Side-Chain Replacements in a Minibinder for a WbqC-like Protein

A phenylalanine on one helix of the WbqC-like protein from Cyclobacteriaceae offers its ring to a 70-residue helical minibinder. The rest of the site is largely aromatic or aliphatic, with a few charged side chains. The structures described here are computed, and every statement about binding is a prediction rather than a measurement.

Target sequence: MNRAALSELMYLPPIEFFVAVSGFERLAFDPSAPYQKQTYRNRARILLANKVDTLTVPIHSGRKKMPYKDMRIDYSQKWKNVHLRGIQSGYGKAPFFEFYFPYFEAVFDKDLTFLWDMNWELLTVCLKLLGLNISLQEMENLEAVAHIDGLGGICDPKADFSARLFMTEVPYSQMFGRDFEPNLSVLDLLFCKGPESKVVLNLSKKINEQSVF

Starting binder: ESILTRAAKGGVRKAETASPEQAEMWLLTLLFLAGVFGDLPPEAREALIRVAERRGVLTPEEVERLLREQ

The predicted pose of the binder on its target:
Amino acid sequence: MNRAALSELMYLPPIEFFVAVSGFERLAFDPSAPYQKQTYRNRARILLANKVDTLTVPIHSGRKKMPYKDMRIDYSQKWKNVHLRGIQSGYGKAPFFEFYFPYFEAVFDKDLTFLWDMNWELLTVCLKLLGLNISLQEMENLEAVAHIDGLGGICDPKADFSARLFMTEVPYSQMFGRDFEPNLSVLDLLFCKGPESKVVLNLSKKINEQSVF
Amino acid sequence: ESILTRAAKGGVRKAETASPEQAEMWLLTLLFLAGVFGDLPPEAREALIRVAERRGVLTPEEVERLLREQ
């Protein structure tokens, strides 16, 4: 029986998203759901030398509750240069940066019109580099299954990471700082750990599953 | 020239002068990427496998398996 989940399509998602979805064979996203501002849909947190920085993809103004699939990236702002230079500044000396970054850069260089499309392609790169064999589907294309697990709202940028019950912190060597900064964009994990990133994900999920049952 | 081909050339060059541990990391990473993205020409993929074999990163069984997969 294939396991399927309904989740939210995010920009370079936080590590907790991948912990939550790693046990599923299929992920569905609803392109017609109302877009929600100030979420990880257009924001990603990365580690820089002096701070955790938030990369925000600017979106053209529209009516509230526009369908997510209709949200257009605002290329009148220099956000792409800011994001790519930020990523280079934080991770340019990371062990796997030179191998992995060109695949992300190729997506950015397409200058995709819609946030949905860019997030879908960036997520596909993330899943491939993590070695996760998860099929991405739009909600309407998901074949009928007995149960679809709902994972909406699991990645709340306003919630303190220490409050997560389904995930435990598994420190790994990061580029900066003495203390480990948990639950950053998956870029942090990928650039720092490379092929071992999947092991970190697997170790991060076990405590909550055990304590619930 | 594809992204993967450029990365493979750079990684092979680095592996020729790197410590055994660094060479293993880079060569295995490039082989992983070749398998995932599938965009490395057959001759370049075989050359990468042979460099990994010469450096002691792959066993003969692993070389045979990887060559059979493509």

That phenylalanine is target F99, and W26, T29 and L30 of the binder's second helix gather around it. Along the same helix, M25 meets target F96, L33 lies against target Y100 and Y103, and F32, V36 and F37 cover the region of target K128 and L129. From the first helix, I3 rests on target P102 and Y103, and K14 forms a salt bridge with target E98. Each design is made from and compared with the template, the best design so far, which is initially this one.

The first design combines I3F and L30F, and is predicted to weaken binding greatly. The binder no longer takes a reliable position on the target, so its new contacts are unknown. Both replacements put rings where aliphatic side chains already touch the target. Crowding is plausible, but it cannot be assigned to either position.

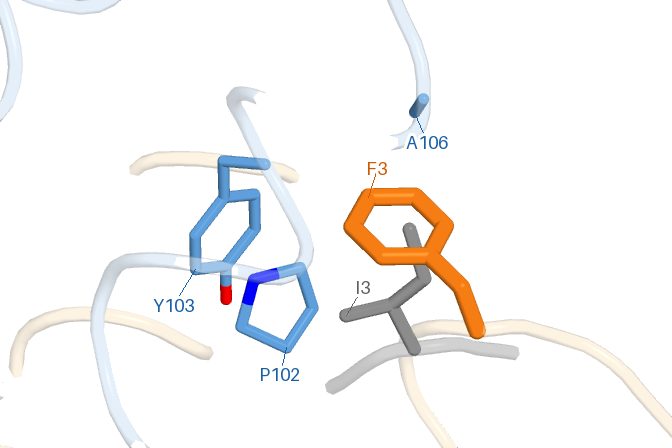
Binder replacement I3F, with the old side chain in gray, the new one in orange, and target P102, Y103 and A106 in blue. Here and below, any dashes link polar atoms that lie close in one sampled model; the text goes by what most predictions agree on, which may be fewer bonds.

Pairing L4R with L30F also weakens predicted binding severely and leaves the complex uncertain. Binder L4 only grazes target Y103, whereas L30 sits against target F99. Suspicion falls on L30F, which this design shares with the previous one, although the new charge at position 4 could also contribute.

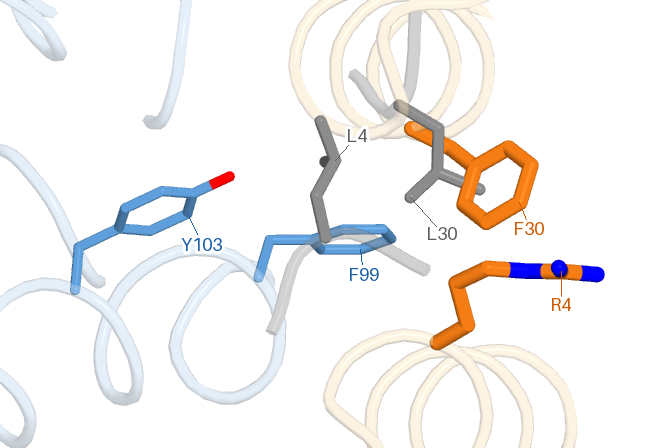
Binder replacements L4R and L30F with target F99 and Y103.

L30Q together with V36Y is expected to weaken binding sharply. No dependable arrangement emerges. Glutamine brings a polar amide where leucine meets the ring of target F99, and tyrosine adds bulk where valine meets target K128. Either could be responsible.

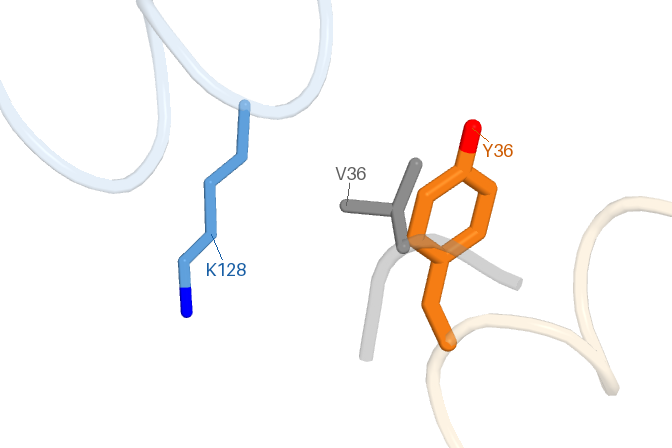
Binder replacement V36Y beside target K128, with the variant superimposed on the earlier design's pose.

The single replacement T29Y is predicted to weaken binding greatly. Threonine lies against target F99 in the middle of the second helix's contact face, and with tyrosine there the binder cannot be placed with confidence. A large ring at such a central position probably holds the two surfaces apart.

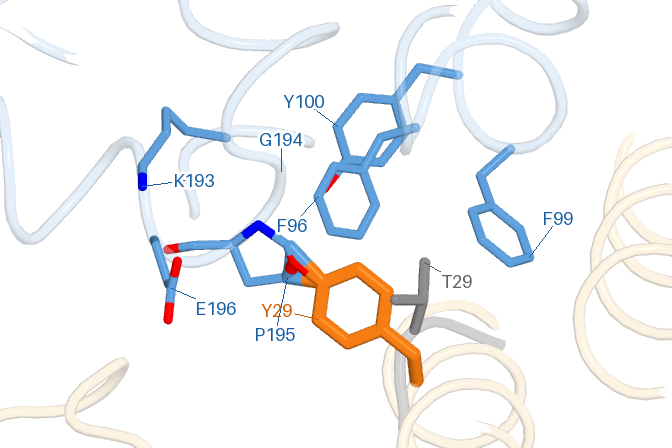
Binder replacement T29Y among target residues including F96, F99, Y100 and P195.

The combination of W26F and V36N is predicted to strengthen binding greatly. Where tryptophan rests on target F99, the smaller phenylalanine reaches target P95 and F96 as well. Asparagine exchanges valine's packing against target K128 for a backbone hydrogen bond with that residue. Elsewhere, binder K14 gives up its salt bridge to target E98 and hydrogen-bonds to the backbone of target P95, while binder F32 gains target G131. The helix appears to seat better, though the contributions of the two replacements cannot be separated. Both are carried forward in the new template.

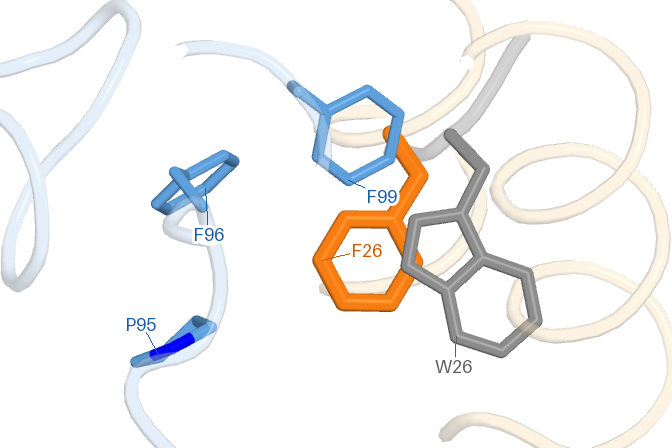
Binder replacement W26F with target P95, F96 and F99.

On this template, I3V with G10K weakens predicted binding. Valine keeps isoleucine's contacts with target P102 and Y103, lysine lies against target E98, which glycine hardly reaches, and binder T29 gains target F96. Added contacts thus need not make a better design. The shorter valine may cover its patch less fully, but this pair alone cannot establish that.

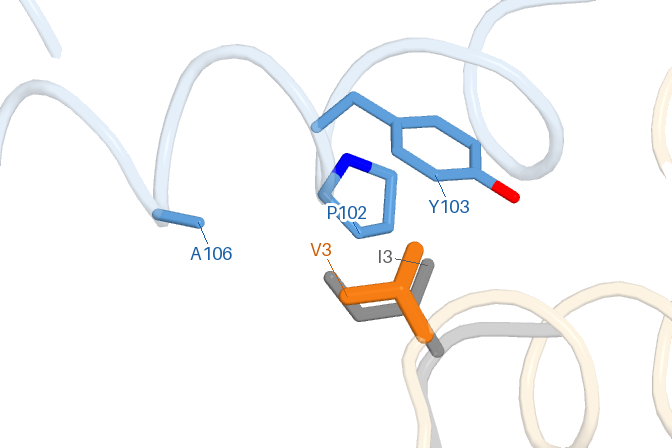
Binder replacement I3V near target P102, Y103 and A106.

A44E, in the third helix, is predicted to weaken binding by a wide margin. Neither alanine nor glutamate makes a lasting contact with the target, so the contacts do not explain the result.

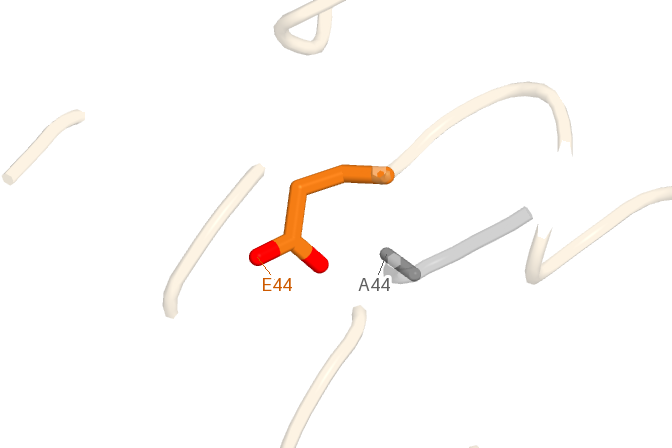
Binder replacement A44E, with no target residue near enough to draw.

With G35R, predicted binding is essentially unchanged. Although position 35 belongs to the second helix, neither glycine nor arginine steadily engages the target, which may be why a long, charged side chain is tolerated. The template keeps glycine.

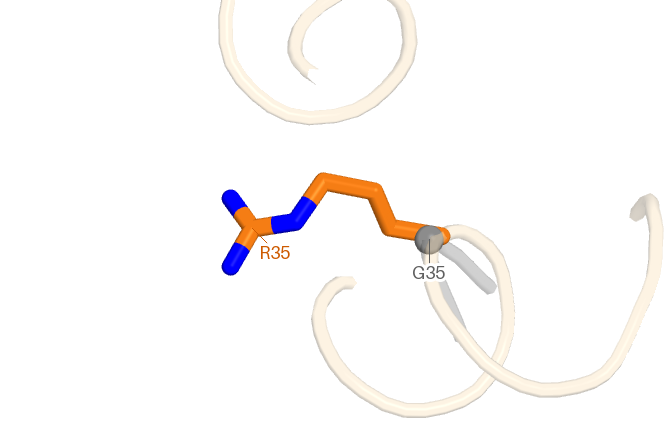
Binder replacement G35R, with no target residue within drawing range.

L30V is predicted to strengthen binding. Valine preserves leucine's contact with target F99, and binder K14 now settles against that ring too. A smaller nonpolar side chain may let the first and second helices close around F99 more snugly. This reading also fits the losses in the designs containing bulky F30 or polar Q30, although each of those has a second replacement. V30 joins F26 and N36 in the template.

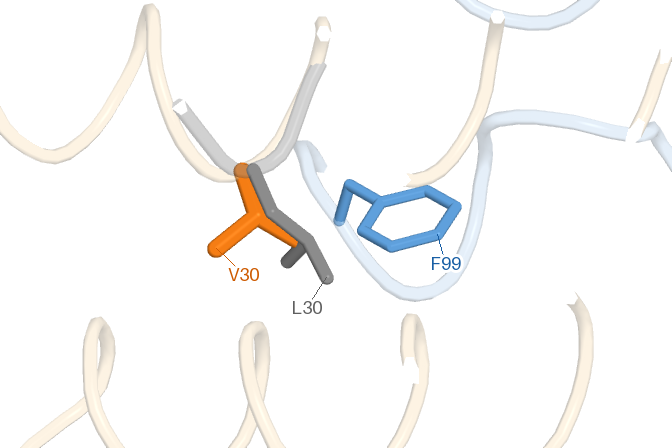
Binder replacement L30V beside target F99.

I3V, now made alone, weakens the modelled binding. Both side chains touch target P102 and Y103, so the partners stay the same. Valine is one carbon smaller, and presumably offers less nonpolar surface to the two rings. The same effect could account for the earlier loss when it accompanies G10K.

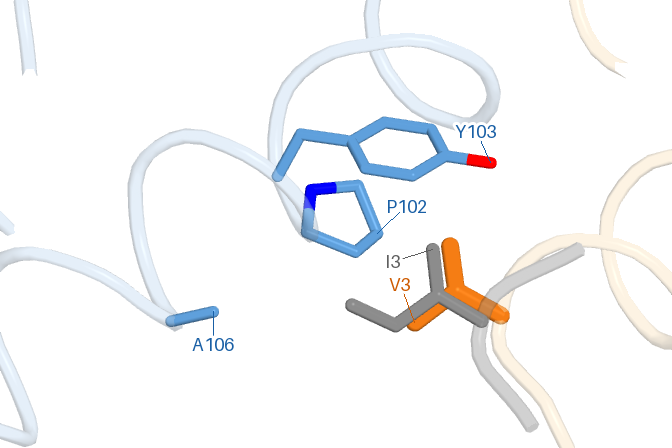
Binder replacement I3V with target P102, Y103 and A106.

R13V is expected to weaken binding severely. In the template, this first-helix arginine forms a salt bridge with target E98. Valine has neither the charge nor the reach for that interaction and makes no persistent target contact, and binder F32 also loses target K128. The charge pair likely helps anchor the first helix beside the aromatic patch.

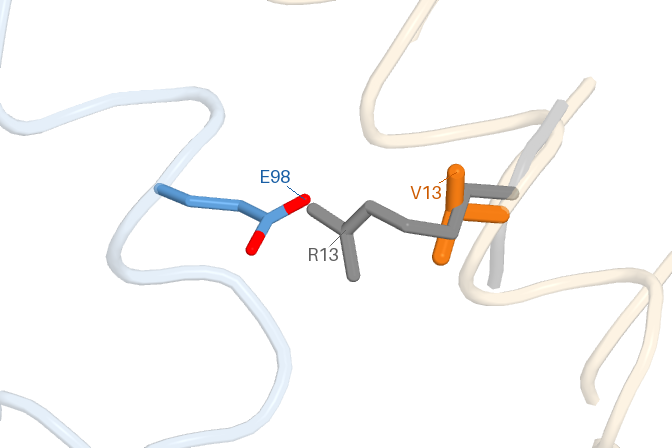
Binder replacement R13V and target E98.

Combining I3M with F26L greatly weakens predicted binding. Methionine retains target P102 and Y103 and adds A106, but leucine holds only target F99, giving up P95 and F96. The salt bridge to target E98 passes from binder R13 to K14, which leaves target F99. Binder M25 loses target P195, while T29 gains target F96. Removal of the ring at position 26 is a reasonable explanation, but neither replacement is tested alone.

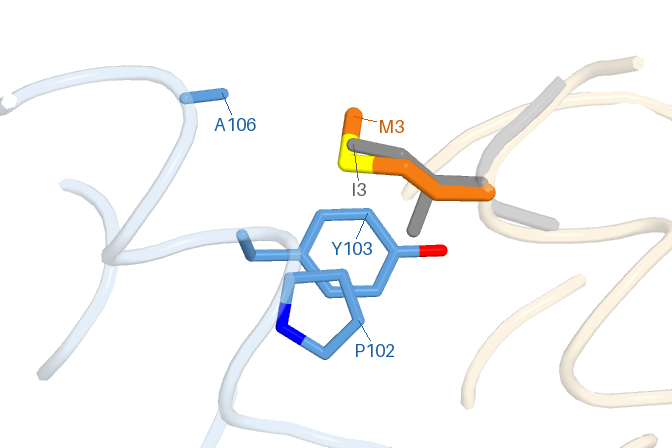
Binder replacement I3M near target P102, Y103 and A106.

L4V with F37M leaves predicted binding about where it is. Valine, like leucine, merely brushes target Y103. Methionine reaches the same target residues as phenylalanine, Y103, K128 and L129, and binder T29 adds target F96. A flexible nonpolar chain seems able to stand in for the ring at position 37, at least in this pairing. Neither replacement is kept.

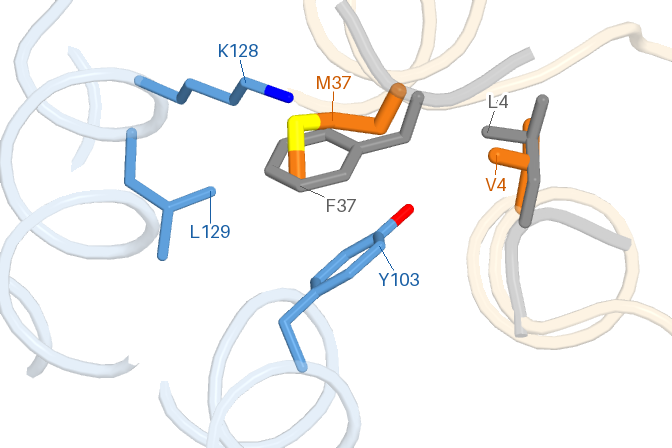
Binder replacements L4V and F37M with target Y103, K128 and L129.

The design carrying G11N and M25E is predicted to weaken binding drastically, and it yields no trustworthy complex. In the template, M25 lies against target F96, P195 and E196, so glutamate would bring a negative charge close to nonpolar rings and another carboxylate. Binder G11 just touches target F99, where asparagine might lack room. Either effect, or both, could be at work.

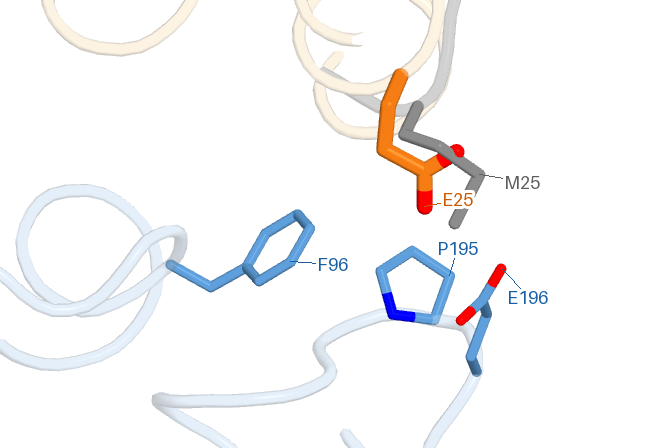
Binder replacement M25E among target F96, P195 and E196.

G10R and F26Y together make little difference to predicted binding. Where glycine barely reaches the target, arginine lies along target E98, forming a salt bridge and a hydrogen bond to its backbone. Tyrosine keeps target F99 but loses P95 and F96. Binder K14 leaves target F99 and takes over R13's salt bridge, target P195 passes from binder M25 to F32, and binder T29 gains target F96. Gains at E98 may offset losses around position 26. The template stays as it is.

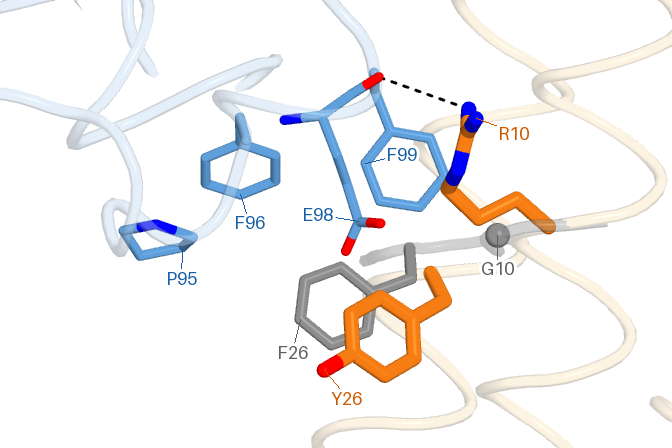
Binder replacements G10R and F26Y with target P95, F96, E98 and F99.

T29I sharply weakens computed binding. The template's threonine fits against target F99 and Y100, whereas the isoleucine design finds no convincing placement. Isoleucine keeps threonine's branching but, like tyrosine, is larger and lacks a hydroxyl close to the backbone. Tight space could explain both results, as could a need for that small polar group.

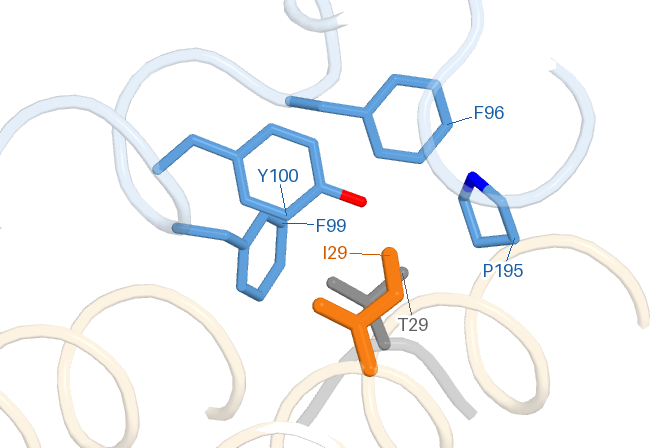
Binder replacement T29I among target F96, F99, Y100 and P195.

L4I has no appreciable effect on predicted binding. Both isomers only skim target Y103, so the shape of a nonpolar side chain seems to matter little at this edge of the interface. The template retains leucine.

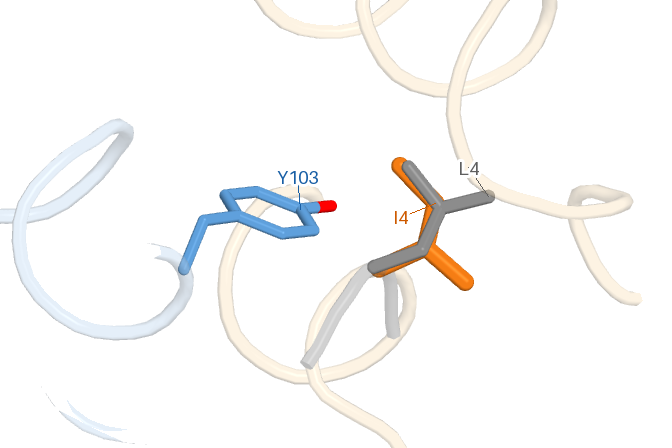
Binder replacement L4I beside target Y103.

The best design of the series carries W26F, L30V and V36N. It is predicted to bind far more strongly than the starting binder, and its interface is modelled with confidence.

Final binder: ESILTRAAKGGVRKAETASPEQAEMFLLTVLFLAGNFGDLPPEAREALIRVAERRGVLTPEEVERLLREQ

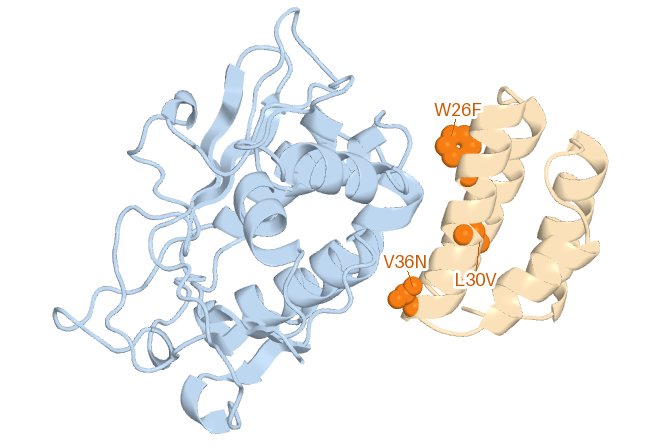
The whole final complex, with the target in pale blue, the binder in pale orange, and side chains that differ from the start as orange spheres.

Against this target, the predictions favor a helix fitted closely around F99. On the binder, that means phenylalanine at position 26 to span target P95, F96 and F99, with compact threonine and valine at 29 and 30. Nonpolar M25, F32, L33 and F37 extend the contact face, and methionine appears acceptable at 37. Asparagine at 36, beside target K128, is favored in company with F26. From the first helix, the predictions prefer isoleucine over valine at 3, against target P102 and Y103, and arginine at 13 to pair with target E98, while K14 lies against target E98 and F99.

The predictions argue against enlarging binder position 29, replacing the arginine at 13 with a short nonpolar residue, or placing glutamate at 44, although the reason for the last is unclear. On the less direct evidence of paired replacements, they also disfavor a bulky or polar residue at 30, leucine at 26, and a negative charge at 25, next to target E196.